Student: The target is D-aminoacyl-tRNA deacylase from Bacillus cytotoxicus: MRVVLQRSKEASVTVDGEIVGQIPFGLTLLVGITHEDTEQDAAYIAEKIANLRIFEDENGKMNHSILDVKGQVLSISQFTLYGDCRKGRRPNFMNAAKPDYAERLYDFFNEEIRKQGLHVETGKFGAMMDVSLVNDGPVTLIVESK

The starting binder is an antibody Fv, numbered sequentially along each chain: VH: QVQLQESGPGLVKPSETLSLTCTVSGFSSDFALIHWVRQAPGKGLEWLGVIQGDVWTEYNTPFTSRLTISVDTSKNQFSLKLSSVTAADTAVYYCARRIELALEHWGQGTLVTVSS VL: EIVLTQSPDFQSVTPKEKVTITCRASQSVSKYLHWYQQKPDQSPKLLIKHASTLMSGIPSRFSGSGSGTDFTLTINSLEAEDAATYYCQQSQEDPRTFGQGTKLEIK

Modelled complex:
């Protein structure tokens, strides 16, 4: 399981011309799922994201988690994170999980984040999405379950 | 605005190949999840298969030897071919866009009659 | 393959009455059950996804409930325009399957 996270000011996702999810600040997640991912992988990453110390404290040091600053999560499914671009002009997506499995595990992952005490906004799985955000920092991390 | 439109011949002879297109607009055909569903006259809905762009396809088991679903992303067109047709293949054929596991947007459907 | 059995197959109903349609799955489909309305000579229309989420633009008299194997579509205070055939559909696994349909007619 692979998640690209960006520390975000205001962020939103638009599908078919309508905003379907938005947060005032926190983290925007791009979530990729591969064939061998399990609920254990999703739970591991959900807990790690909730507790990463990547927000500044009163002294300007990164000692706070998203929980400490009461940030919100915008979670976006992104199977193209498993695109292999090493050959030719077309990415190869064979390592991305099939859509049914990916969506069910993505739903589980979002619930695991909510169980950490975070508010989670989502896009729509299977739709093309316009994601708007201001990266706050910038701070961008790639979190993998192995 | 999201639109799907099926097109093809209204009449196909037994043993020939049924060929349909689904032209989409208002969304990108790249990575779109498009399902095909048919409905025999006066009958219920039967799922035929699904395609995700040019990446992945899945077919309902009875159709695996006769059915091909494909896409031409440069034309925003999905295609269905069903070979060796019989009168049992007479139906209204629908293409539908899947979002969040549900078939949210449907074409108007096209009737195909298999008759000599 | 997951078989969906709807009840009733047909019901003649008076406007403003409450209508209940059930869908039973042969094995658990979790929340991944959807309801469609189909009027004569029209394509199906998604009413409710994931058992209970009402689609935008669908009247609030429609509601869905259930999980696992037993699901219900409810129409509170039926309108004449609700005369149609209703289908449940599961997306827990392939092949996708539909219930046999429930036809509602107005008395």
């Amino acid at each position: 399981m692979r998640v690209v996270l960006q520390r975000s000011k205001e962020a939103s996702v638009t599908v078919d011309g309508e905003i379907v999810g938005q947060i005032p600040f926190g983290l925007t997640l791009l979530v990729g799922i591969t064939h061998e991912d399990t609920e254990q992988d999703a739970a591991y990453i959900a807990e790690k994201i909730a507790n990463l110390r990547i927000f500044e404290d009163e002294n300007g040091k990164m000692n706070h988690s998203i929980l400490d600053v009461k940030g919100q999560v915008l979670s976006i499914s992104q199977f193209t994170l498993y695109g292999d671009c090493r050959k030719g002009r077309r990415p190869n997506f064979m390592n991305a999980a099939k859509p049914d499995y990916a969506e069910r595990l993505y739903d589980f992952f979002n619930e695991e984040i909510r169980k950490q005490g975070l508010h989670v906004e989502t896009g729509k799985f299977g739709a093309m999405m316009d994601v708007s955000l201001v990266n706050d920092g910038p701070v961008t991390l790639i979190v993998e379950s192995k | 605005q999201v639109q799907l439109q099926e097109s093809g011949p209204g009449l196909v002879k037994p043993s020939e190949t049924l060929s349909l297109t689904c032209t989409v607009s208002g969304f990108s055909s790249d990575f779109a999840l498009i399902h095909w569903v048919r409905q025999a006259p006066g009958k219920g809905l039967e799922w035929l298969g699904v395609i995700q762009g040019d990446v992945w396809t899945e077919y309902n088991t009875p159709f695996t030897s006769r059915l091909t679903i494909s896409v031409d992303t440069s034309k925003n067109q999905f295609s269905l071919k069903l070979s060796s047709v019989t009168a049992a293949d007479t139906a209204v054929y629908y293409c539908a866009r899947r979002i969040e596991l549900a078939l949210e947007h449907w074409g108007q459907g096209t009737l195909v009659t298999v008759s000599s | 393959e997951i078989v969906l059995t709807q009840s009733p197959d047909f019901q003649s109903v008076t406007p403003k009455e409450k209508v209940t349609i059930t869908c039973r799955a042969s094995q658990s489909v979790s929340k991944y059950l959807h309801w469609y309305q189909q009027k004569p000579d029209q394509s199906p229309k998604l009413l409710i996804k994931h058992a209970s989420t009402l689609m935008s633009g669908i009247p609030s008299r429609f509601s869905g409930s259930g999980s696992g194997t037993d699901f219900t579509l409810t129409i509170n205070s039926l309108e004449a325009e609700d005369a149609a055939t209703y289908y449940c559909q599961q997306s827990q696994e392939d092949p996708r399957t539909f219930g046999q349909g429930t036809k509602l007619e107005i008395k």

Where do they meet?

Tutor: Both antibody chains contact a target helix bearing P99, D100, E103, R104 and D107. The heavy chain also reaches the target's F79 and F93 and its loop from K124 to M128. All structures and binding effects here are computed, not measured. Each variant is compared with the reference, the best design so far.

Student: Heavy I99 rests against target K124, and the light S91 backbone hydrogen-bonds to target R104. Is the heavy I99N + light S91W variant a weaker or stronger partner?

Tutor: Weaker, by prediction, with no reliable binding pose. Asparagine may sacrifice nonpolar packing, or tryptophan may crowd the helix, but their effects cannot be separated.

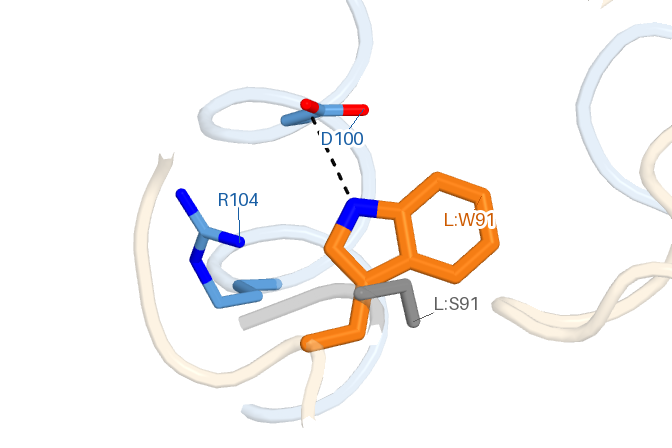
Light S91W beside target D100 and R104, with the old side chain gray, the new one orange and target residues blue. Throughout, dashed lines are the polar contacts of just the one model drawn; the discussion ignores those that don't recur across predictions.

Student: Heavy F31 touches target F79 and F93, heavy Q52 meets P99, and light E93 grazes R104. Does heavy F31M + heavy Q52V + light E93Q favour or disfavour binding?

Tutor: It is predicted to do neither, so the reference stays. Methionine keeps target F79 but loses F93, while the other changed positions keep their partners. Elsewhere, new packing by heavy L33 and W56 may offset losses that include the salt bridge from heavy D54 to target R90.

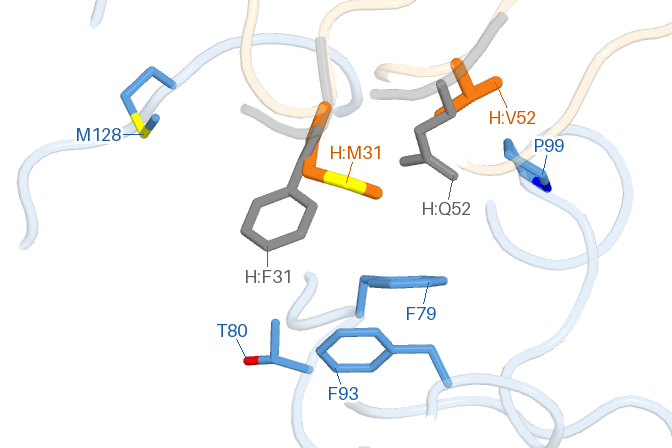
Heavy F31M + heavy Q52V with target F79, T80, F93, P99 and M128.

Student: Heavy R98, in CDR-H3, forms salt bridges with target D100 and E103. Is binding impaired by heavy R98Q?

Tutor: Not at all; predicted binding is enhanced, and this becomes the reference. Glutamine hydrogen-bonds to target D100 instead. Burying a charge means stripping away water, a cost salt bridges do not always repay, so a shorter, neutral side chain may suit this spot better.

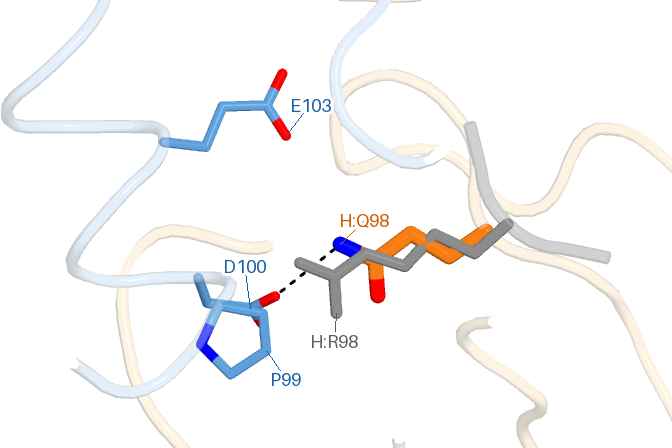
Heavy R98Q with target P99, D100 and E103.

Student: Heavy I99 now lies against target K124 and A127, and the light Q92 backbone hydrogen-bonds to R104. What does heavy I99G + light Q92Y do to the interaction?

Tutor: It greatly loosens the modelled interaction, leaving no dependable pose. Glycine removes a packing side chain and may make CDR-H3 too flexible, though the bulky tyrosine could also be responsible.

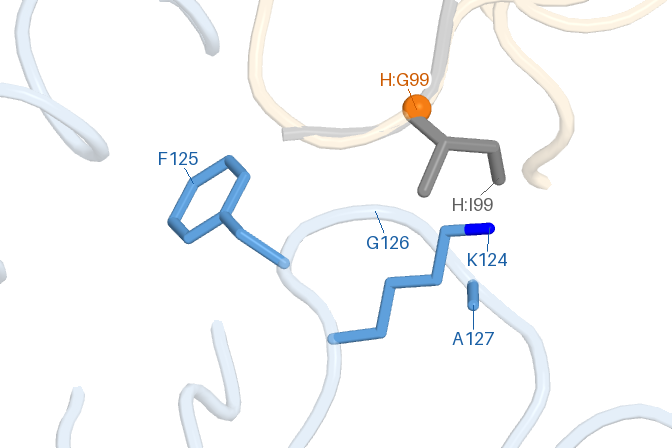
Heavy I99G with target K124, F125, G126 and A127.

Student: Light R96, in CDR-L3, makes a salt bridge with target D100. Is the light R96N variant a weaker or stronger partner?

Tutor: Far weaker in the prediction, which cannot place the antibody with confidence. Asparagine is short and uncharged, so target D100 probably loses a positive partner it needs.

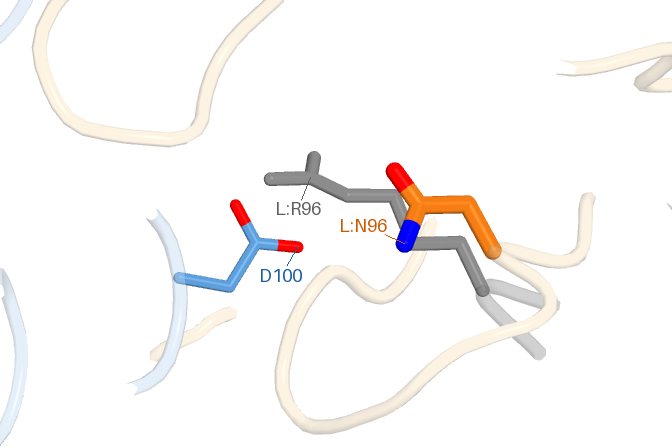
Light R96N with target D100.

Student: Heavy L101 nestles against target D100 and E103, and its backbone hydrogen-bonds to E103. Does heavy L101F favour or disfavour binding?

Tutor: It strongly disfavours computed binding, and no trustworthy pose emerges. Both side chains are hydrophobic, so shape is the likely problem: a broad, rigid ring may not fit where leucine meets the helix.

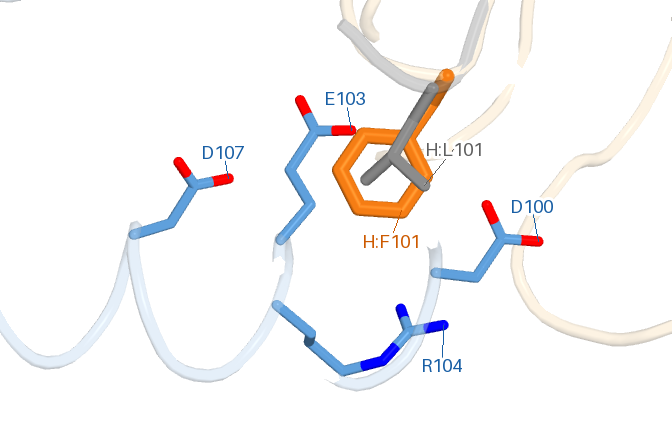
Heavy L101F with target D100, E103, R104 and D107.

Student: Heavy F31, in CDR-H1, sits against target F79 and F93. Is binding impaired by heavy F31L?

Tutor: Yes, predicted binding is impaired. Leucine keeps target F79 but loses F93, suggesting that a ring spans this aromatic patch better. Methionine loses the same contact without a net penalty, but its accompanying changes may compensate.

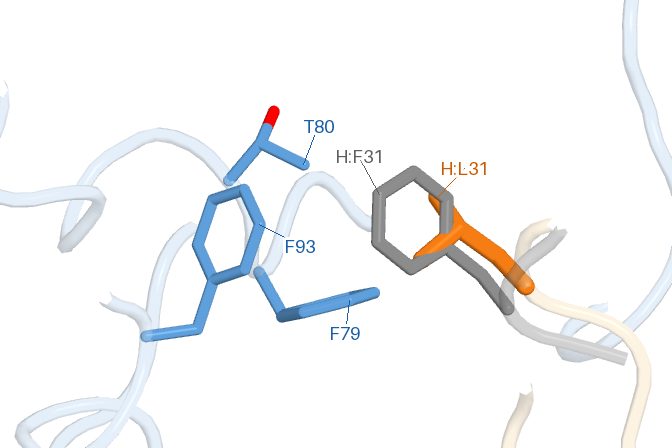
Heavy F31L with target F79, T80 and F93.

Student: Heavy S28 only brushes target M128. What does heavy S28L do to the interaction?

Tutor: Nothing notable; the modelled interaction holds, and the change is not kept. Some contacts shift elsewhere, but leucine also just skims target M128, probably too peripheral for its hydrophobic surface to matter.

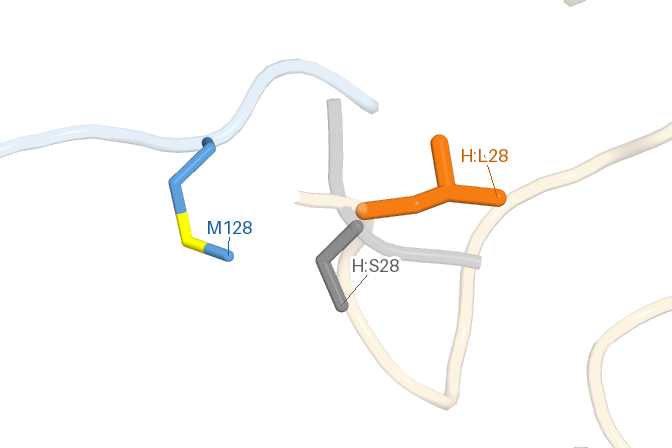
Heavy S28L with target M128.

Student: Heavy L33 touches target P99, heavy W56 covers K98 and P99, and light Q92 has its backbone bond to R104. Is heavy L33F + heavy W56T + light Q92Y a weaker or stronger partner?

Tutor: It is expected to be much weaker, and its placement is uncertain. Phenylalanine may crowd target P99 while threonine leaves it poorly covered. However, both variants containing light Q92Y fare very poorly, so that change is also a suspect.

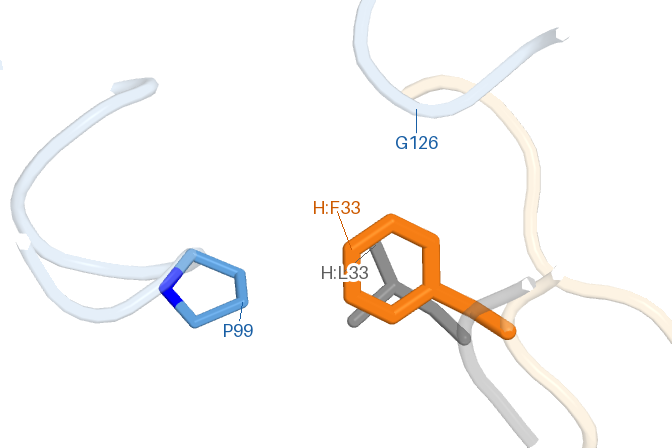
Heavy L33F with target P99 and G126.

Student: Heavy E104, in CDR-H3, has only a glancing contact with target K124. Does heavy E104Q favour or disfavour binding?

Tutor: It disfavours predicted binding, so the reference still carries only heavy R98Q. Glutamine makes no lasting target contact. A weak attraction to the lysine may be lost, but the contacts do not really explain the result.

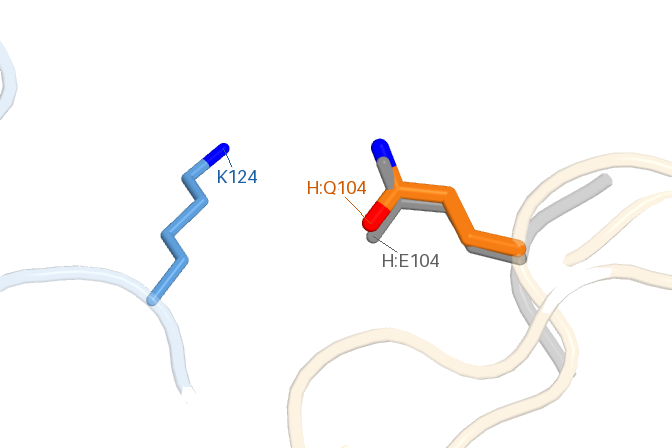
Heavy E104Q with target K124.

Student: In CDR-H2, heavy Q52 touches target P99 and heavy E58 now forms a salt bridge with K98, while light E93 grazes R104. Is binding impaired by heavy Q52F + heavy E58D + light E93D?

Tutor: No, computed binding is enhanced, and all three changes enter the reference. Heavy F52 contacts target F79 as well as P99, heavy D58 gives up the salt bridge, and light D93 remains marginal. A ring joining those hydrophobic surfaces is a plausible cause, though no variant isolates it.

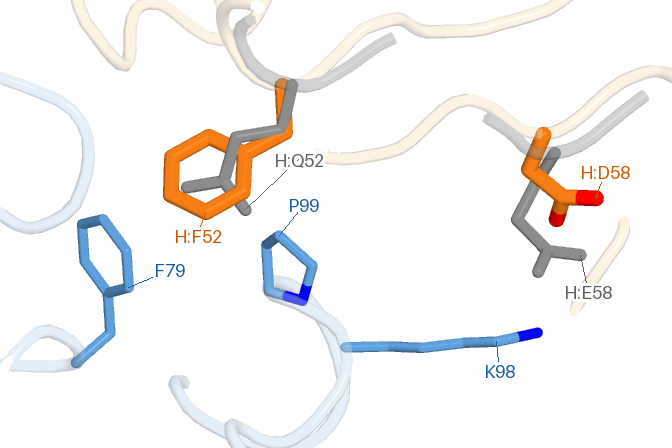
Heavy Q52F + heavy E58D with target F79, K98 and P99.

Student: Heavy E104 now has no persistent target contact, and light K31 scarcely reaches target D107. What does heavy E104L + light K31S do to the interaction?

Tutor: Little; the predicted interaction holds, and the reference stays. Neither new side chain engages the target. A negative charge at heavy 104 therefore seems dispensable in this setting, despite the result with glutamine.

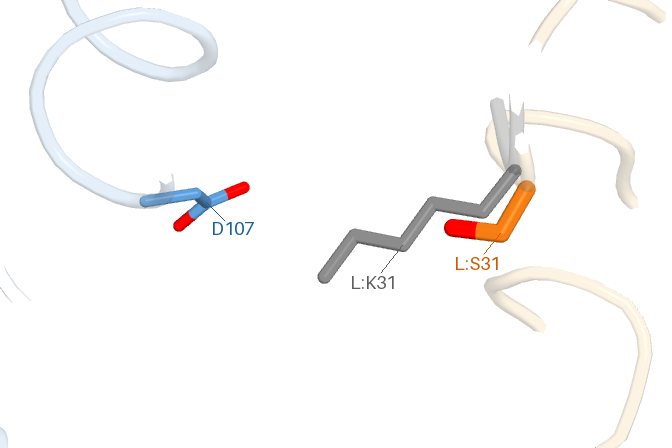
Light K31S with target D107.

Student: Heavy D30 lightly touches target M128, as light K31 does D107. Is heavy D30I + light K31S a weaker or stronger partner?

Tutor: Slightly stronger, by prediction, and both changes join the reference. Isoleucine still only brushes target M128 and serine has no stable contact, but heavy F31 gains packing against target T80. The benefit may be indirect, through a small adjustment of CDR-H1.

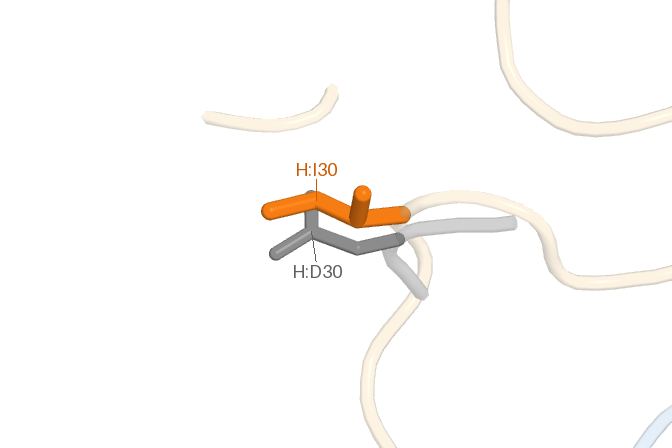
Heavy D30I, with no target residue close enough to be drawn.

Student: Heavy W56 covers target K98 and P99, and heavy Q98 hydrogen-bonds to D100. Does heavy W56Y + heavy Q98K favour or disfavour binding?

Tutor: It disfavours modelled binding. Tyrosine keeps the same partners, lysine forms salt bridges with target D100 and E103, and heavy E104 gains one with K124, while heavy F31 loses T80. As with arginine, a positive charge at heavy 98 may cost more than it returns, although the smaller ring at heavy 56 could contribute.

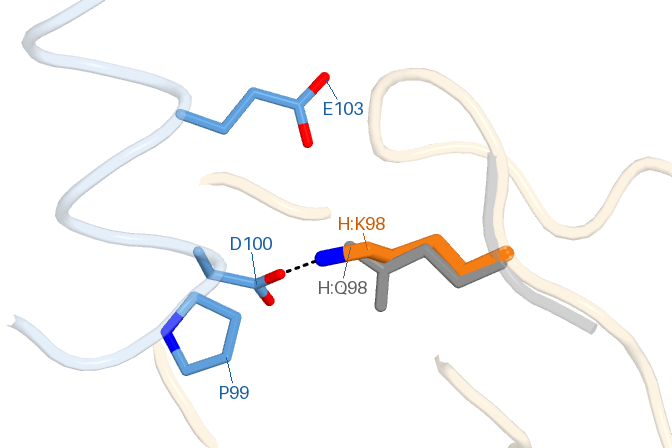
Heavy Q98K with target P99, D100 and E103.

Student: Heavy I30 skims target M128, and light P95 makes no consistent target contact. Is binding impaired by heavy I30L + light P95L?

Tutor: No, predicted binding is preserved, and the reference stays. Neither leucine engages the target more than its predecessor. Light D94 gains a salt bridge with target R104 while heavy F31 loses T80, and these shifts may cancel.

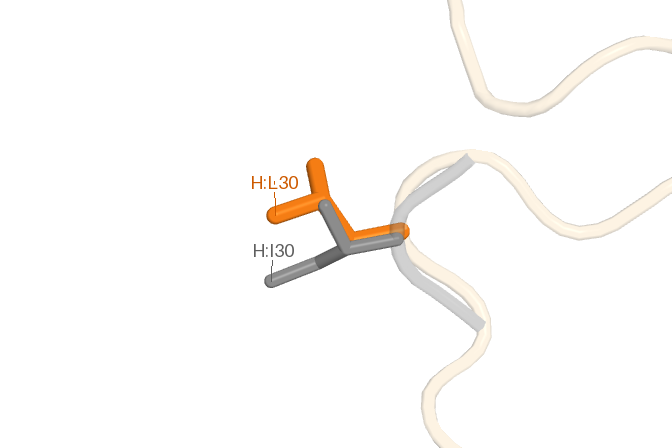
Heavy I30L, with no target residue near enough to be shown.

Student: Which design is best overall?

Tutor: The one carrying heavy D30I + Q52F + E58D + R98Q and light K31S + E93D: VH: QVQLQESGPGLVKPSETLSLTCTVSGFSSIFALIHWVRQAPGKGLEWLGVIFGDVWTDYNTPFTSRLTISVDTSKNQFSLKLSSVTAADTAVYYCARQIELALEHWGQGTLVTVSS VL: EIVLTQSPDFQSVTPKEKVTITCRASQSVSSYLHWYQQKPDQSPKLLIKHASTLMSGIPSRFSGSGSGTDFTLTINSLEAEDAATYYCQQSQDDPRTFGQGTKLEIK

It is predicted to bind far better than the starting design, with moderate confidence in the modelled interface.

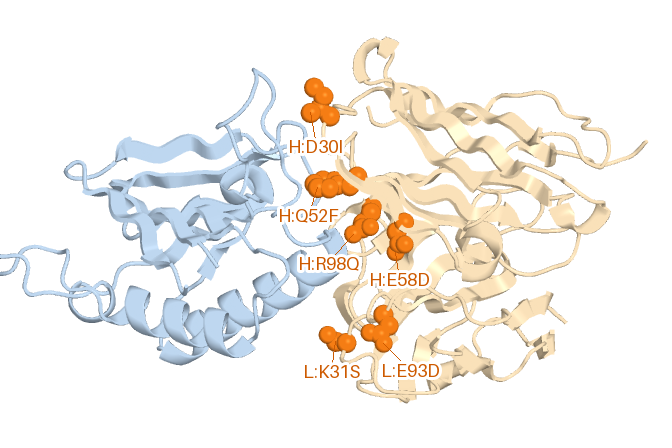
The whole final complex, with the target pale blue, the binder pale orange and side chains that differ from the start as orange spheres.

Student: What does this target want from a binder?

Tutor: The predictions favour hydrophobic cover over target F79, F93 and P99, supplied by aromatic heavy F31, F52 and W56 with help from heavy L33 and V55. At target D100, they favour positive light R96 alongside neutral, polar heavy Q98. In CDR-H3, they favour aliphatic side chains at heavy I99 and L101, flanking heavy E100, whose backbone pairs with that of target F125. Light Y32 meets target R104 and D107, and the light S91 and Q92 backbones also hold R104.

They argue against a ring at heavy 101, leucine at heavy 31, glutamine at heavy 104, a positive charge at heavy 98 and losing the arginine at light 96. Shrinking heavy I99 or W56, or enlarging heavy L33, light S91 or light Q92, also looks risky, though that evidence comes from combined changes. Here, predicted binding seems to depend more on well-fitted packing and a well-placed charge than on extra salt bridges.